The target is the sulfurtransferase complex subunit TusD from Gammaproteobacteria.

Target sequence: MPARTDTALKAAFHITAGPTERQALHSAWCFASALLQAGHSINRIFLQGDAVFLAAKPDPASPTRNENANQWEQLIAAWSLPATVCIGSAEQRALGDAHLRHGWSTGGLGDWVMACTEADRILQFTGER

Starting minibinder sequence: QTVRFRREGKKWIITIPFSSKMQKNQKKIPKLVKNPEEIIESGLLSPDEDEVDLTEKDLESLN

Predicted complex (target, then binder):
């Protein structure tokens, strides 16, 4: 059992917690930041379900607090993270490409499957409903 | 509340529920994600099994 503790791990992040589950989204951010600072990599951040709203631009007609979304946008930019919004989930919620924050793009479950194939760790952050 | 660790070959899938933020920020989940073999070494997961749901009490029993 010699550890691969000195070897960089590759992690894939699956987030289904919605934007009102602010604690879950912040926890995922803290985990991602800690992994990156420790020298590991993230090969995909994949948003599915209500989590797709994490990637949404602020609605100027309905100003709300967007701290998690701002923090994730900054992290994605700082580390050039591959960040994907599930296209099916986005379509169901009328979230088009023009609504997405910088760094986010749409993709399918195939992108997620490929990330899982390549990852050493697959982290799923779920919410309570 | 449980954190699920499931292994598939050489990789580990970890499912972290909504309320685990305080546990993660101050507890063993990130360390365990880095070295999940501790779950087997501690006896919480048999080498013949692929999945375990760890309670807060289980996490406290680990180093």
């Amino acid at each position: 059992m010699p550890a691969r503790t000195d070897t960089a791990l590759k992690a894939a992040f699956h987030i289904t917690a919605g934007p009102t589950e602010r604690q879950a989204l912040h926890s995922a951010w803290c985990f991602a930041s800690a992994l990156l600072q420790a020298g590991h990599s993230i090969n995909r951040i994949f948003l599915q379900g209500d989590a797709v709203f994490l990637a949404a631009k602020p609605d100027p007609a309905s100003p709300t607090r967007n701290e998690n979304a701002n923090q994730w946008e900054q992290l994605i930019a700082a580390w050039s993270l591959p960040a994907t919004v599930c296209i099916g989930s986005a379509e169901q919620r009328a979230l088009g490409d023009a609504h997405l924050r910088h760094g986010w793009s749409t993709g399918g479950l195939g992108d997620w499957v490929m990330a899982c194939t390549e990852a050493d760790r697959i982290l799923q952050f779920t919410g309570e409903r | 509340q449980t954190v699920r660790f499931r292994r598939e070959g050489k990789k580990w899938i970890i499912t972290i529920p909504f309320s685990s933020k305080m546990q993660k920020n101050q507890k063993k989940i990130p360390k365990l994600v880095k070295n999940p073999e501790e779950i087997i070494e501690s006896g919480l997961l048999s080498p013949d099994e692929d999945e375990v749901d760890l309670t807060e009490k289980d996490l406290e029993s680990l180093n």

All structures and outcomes here are computed predictions, untested by experiment.

Step 1. Would I16F, in the binder's second strand, make the binder better?

Result: Probably not; it looks unchanged. I16 rests against target F31 and F125. Phenylalanine also reaches target L123, but binder V33 loses that contact and binder F18 loses its contacts with target E21 and T126. Gains and losses may cancel, and the starting design remains the baseline.

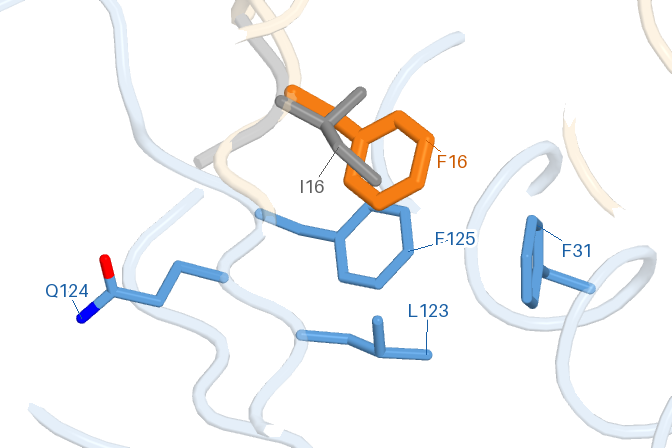
I16F near target F31, L123 and F125, with the old side chain gray, the new one orange and target residues blue. Each close-up shows one of several predicted models, with close polar atoms joined by dashes; a bond that most other predictions lack is treated as absent in the text.

Step 2. Should K21Q, in the binder's first helix, be considered a downgrade?

Result: No, a predicted upgrade. The lysine has no consistent partner, whereas glutamine settles against target A24, although binder I16 loses touch with target F31. A neutral side chain may sit more comfortably beside the nonpolar alanine. K21Q joins the baseline.

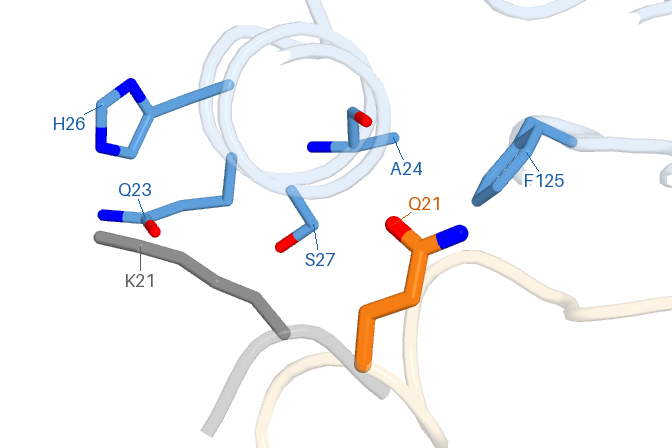
K21Q near target Q23, A24 and S27.

Step 3. How does I16W affect complex formation?

Result: Complex formation is predicted to be strongly disfavoured. Isoleucine touches target F125 while its backbone hydrogen-bonds to target Q124 and T126. With tryptophan, the binder cannot be placed reliably, perhaps because the double ring is too bulky for the strands to pair.

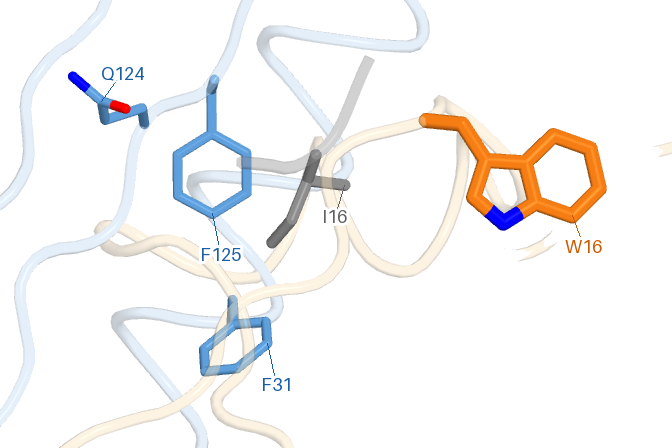
I16W laid onto the baseline's pose, near target F31, Q124 and F125.

Step 4. Does V33F, in the first helix, hurt or help binding?

Result: Neither, by prediction. Valine already meets target F31, R121 and L123. Phenylalanine keeps these and extends to target L9, A11, L35 and H40. The contacts do not explain why this wider reach brings no benefit. V33 stays.

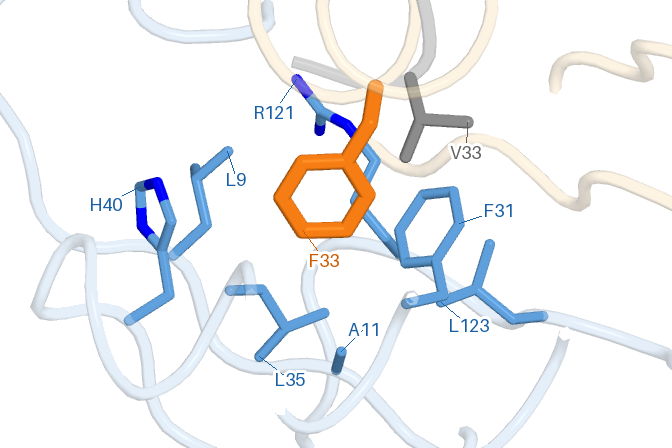
V33F near target L9, F31, L35 and H40.

Step 5. Would K34Q, one position along that helix, improve the binder?

Result: Probably, yes. Both residues hydrogen-bond to target R121 through their backbone, but glutamine also lies against target L9, L35 and H40 and hydrogen-bonds to the histidine. Binder I16 and I29 gain contact with target F31. A neutral amide plausibly suits this partly nonpolar patch better than a positive charge near arginine. K34Q is carried forward.

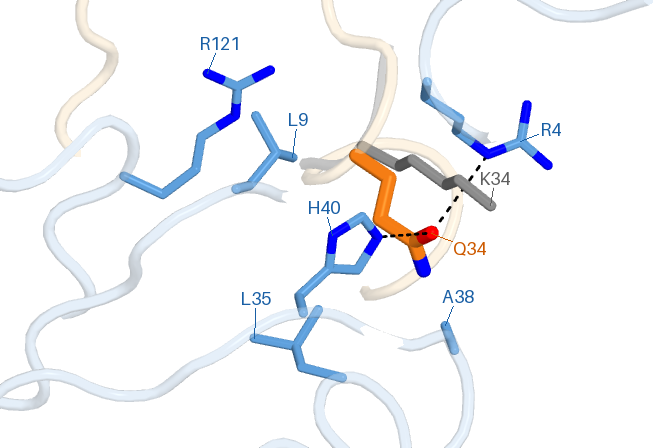
K34Q near target L9, L35, H40 and R121.

Step 6. Is K11E/F18Y, in the second strand and the following loop, a downgrade from the baseline?

Result: Yes, a predicted downgrade. K11 hydrogen-bonds to the backbone of target C116 and T117 and touches target D120. Glutamate only grazes this area and may be repelled by the aspartate. Tyrosine keeps the contacts of F18 and adds a hydrogen bond to target Q23. Suspicion falls on K11E, though neither replacement is isolated.

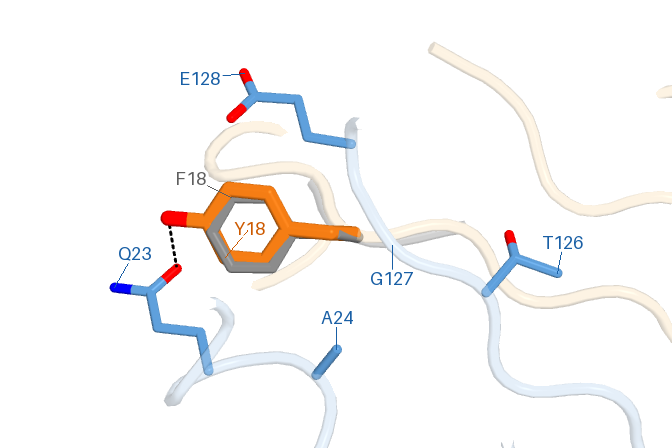
F18Y near target Q23, A24, G127 and E128.

Step 7. What does K11F/I16T do to complex formation?

Result: It is predicted to be heavily disfavoured. No dependable bound arrangement emerges. Phenylalanine cannot reproduce the lysine's hydrogen bonds to the target backbone, and threonine offers less nonpolar surface to target F31 and F125. Either replacement, or both, could be responsible.

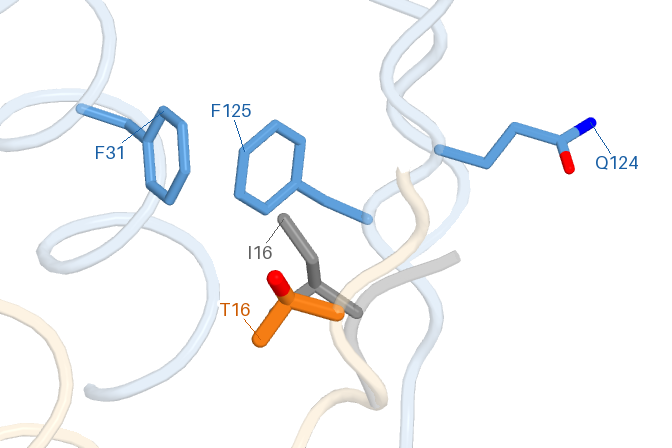
I16T laid onto the baseline's pose, near target F31, Q124 and F125.

Step 8. Does I14M, within the second strand, help or hurt binding?

Result: It is predicted to hurt greatly. Methionine preserves the backbone hydrogen bonds to target I122 and Q124 and the contact with target L123, and also reaches target R121, so the contacts do not explain the drop. Possibly the β-branched isoleucine holds the strand in shape better.

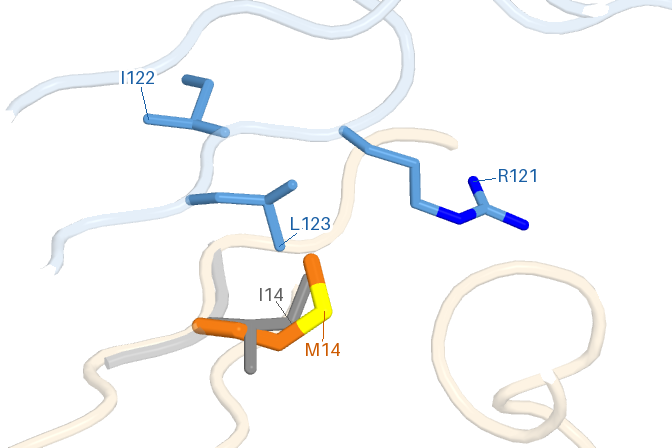
I14M near target R121, I122 and L123.

Step 9. Would I16R/F18H make a better binder?

Result: Probably not; it looks far worse. In the baseline, I16 leans on target F31 and F125, while F18 meets target Q23, A24, G127 and E128. The variant finds no convincing position on the target. Burying arginine's charge is a plausible cause, but this step alone cannot separate the replacements.

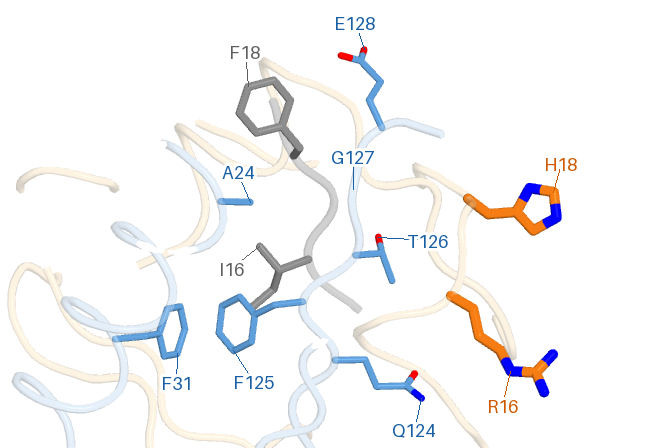
I16R/F18H laid onto the baseline's pose, near target A24, F31, F125 and E128.

Step 10. Should I14F/F18L count as a downgrade?

Result: Yes, a large predicted downgrade. F14 keeps the strand pairing and adds contact with target R121, as methionine does. L18 retains target A24 and T126 but trades target Q23, G127 and E128 for F125. The resemblance to I14M suggests trouble at position 14, though leucine may contribute.

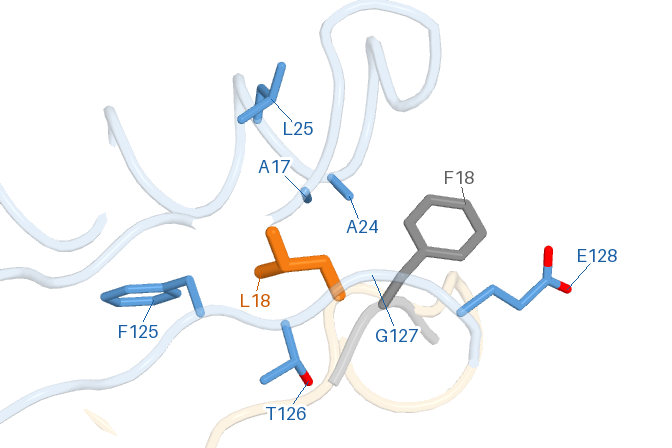
F18L near target A24, F125 and T126.

Step 11. What is the effect of F18M on complex formation?

Result: It is predicted to be essentially unaffected. Methionine keeps only the contact with target A24, and even the backbone hydrogen bond to target T126 disappears. This suggests that the ring's other contacts contribute little. The baseline keeps F18.

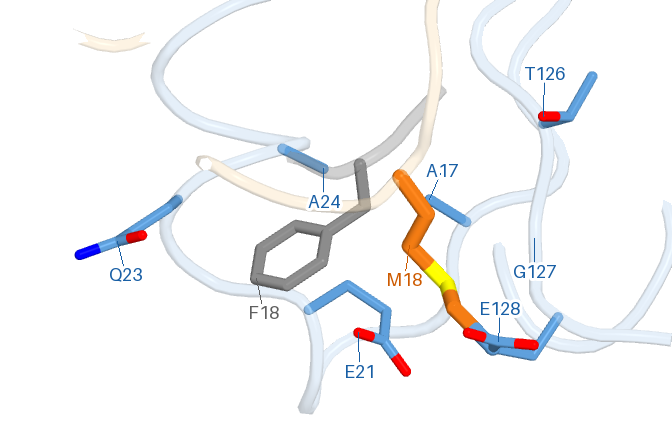
F18M near target Q23, A24 and T126.

Step 12. Does F18H alone hurt or help binding?

Result: Neither, as modelled. Histidine keeps the phenylalanine's partners, adds target E21 and hydrogen-bonds to the backbone of target A24. This loop position seems to accept a polar ring without rewarding it, and the replacement is not kept.

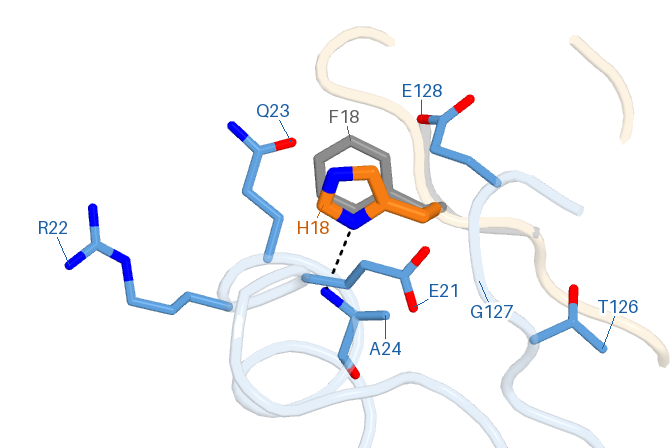
F18H near target E21, Q23, A24 and E128.

Step 13. Would I16R by itself improve the binder?

Result: Probably not; it looks much worse. Once arginine replaces the isoleucine facing target F31 and F125, no reliable complex is predicted, presumably because a long, charged side chain fits this nonpolar site poorly. With F18H neutral on its own, I16R is enough to account for step 9.

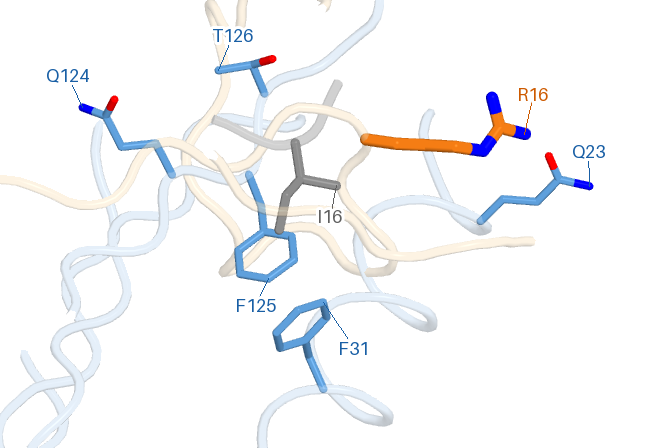
I16R laid onto the baseline's pose, near target F31, F125 and T126.

Step 14. Is I14G a downgrade from the baseline?

Result: Yes, a severe one by prediction. Glycine removes the side chain that covers target L123, and the binder's placement becomes uncertain. Its flexibility may also loosen the backbone that pairs with target I122 and Q124.

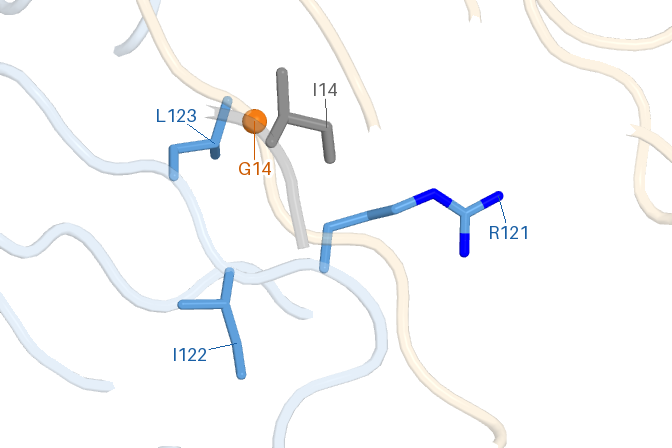
I14G near target R121, I122 and L123.

Step 15. How does I16F/P30Y, in the second strand and first helix, affect complex formation?

Result: Complex formation is predicted to be favoured. Proline touches only target F31, whereas tyrosine spans target F31, A34 and L35 and hydrogen-bonds to the A34 backbone. F16 adds target L123, while binder Q34 gives up target L35. I16F alone is neutral in step 1, which points toward the tyrosine, but that baseline differs, so the credit stays with the pair. Both are carried forward.

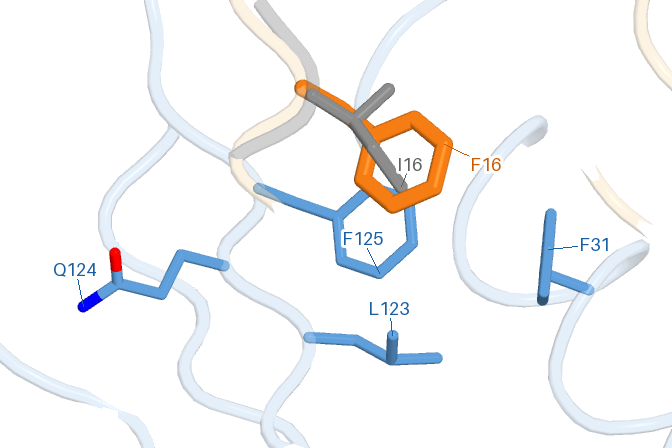
I16F near target F31, L123, Q124 and F125.

Step 16. Does Q34V help or hurt binding?

Result: It is expected to hurt badly. Glutamine hydrogen-bonds to target H40 and, through its backbone, to target R121; with valine, no trustworthy bound structure appears. Losing the H40 bond is unlikely to be the whole cause, since the earlier lysine manages without it. Short, β-branched valine may also sit poorly in the helix.

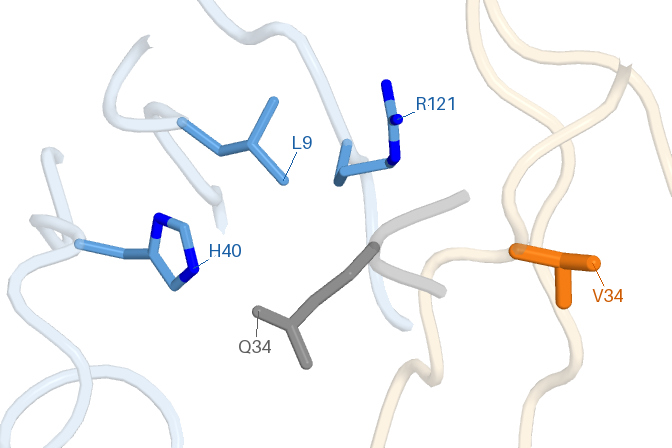
Q34V laid onto the baseline's pose, near target L9, H40 and R121.

Step 17. Would Q23M, in the binder's first helix, make it better?

Result: Probably not; it looks about the same. Binder Q23 only brushes the target's Q23 and S27, and methionine finds no lasting contact. The position appears peripheral, and the baseline stands.

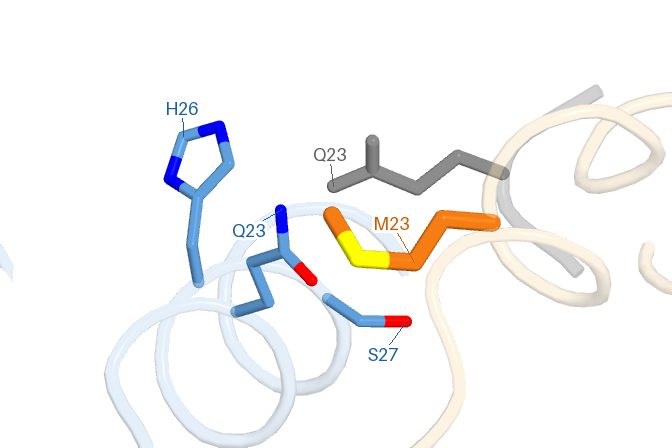
Binder Q23M near target Q23, H26 and S27.

The best design carries K21Q, K34Q and I16F/P30Y. It is predicted to be far better than the start, with a confidently modelled interface.

Final sequence: QTVRFRREGKKWIITFPFSSQMQKNQKKIYKLVQNPEEIIESGLLSPDEDEVDLTEKDLESLN

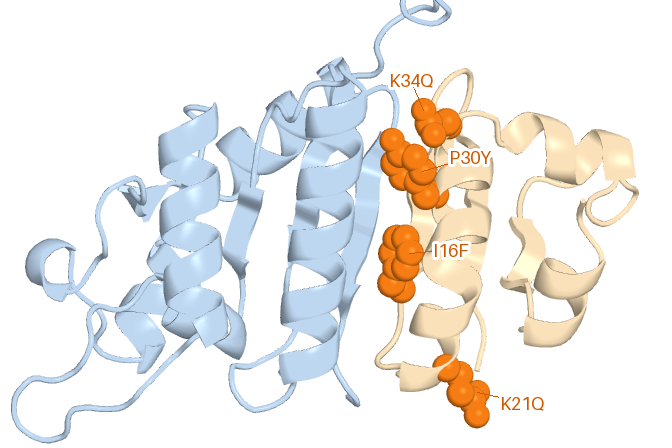
The whole final complex, with the target pale blue, the binder pale orange and side chains that differ from the start as orange spheres.

The predictions favour a binder whose second strand pairs, through the backbone of W12, I14 and F16, with target residues D120 to T126. On that strand they favour isoleucine at 14, against target L123, and isoleucine or phenylalanine at 16, against target F31 and F125. Lysine at 11, beside target D120, seems worth keeping, although it is never replaced alone.

In the binder's first helix, they favour glutamine at 21, facing target A24, and at 34, hydrogen-bonded to target H40. Tyrosine at 30, together with F16, suits the nonpolar surface around target F31. Valine suffices at binder position 33, and loop position 18 accepts phenylalanine, methionine or histidine.

They argue against tryptophan or arginine at binder position 16, methionine or glycine at 14, valine at 34, and the pairs K11E/F18Y, K11F/I16T and I14F/F18L.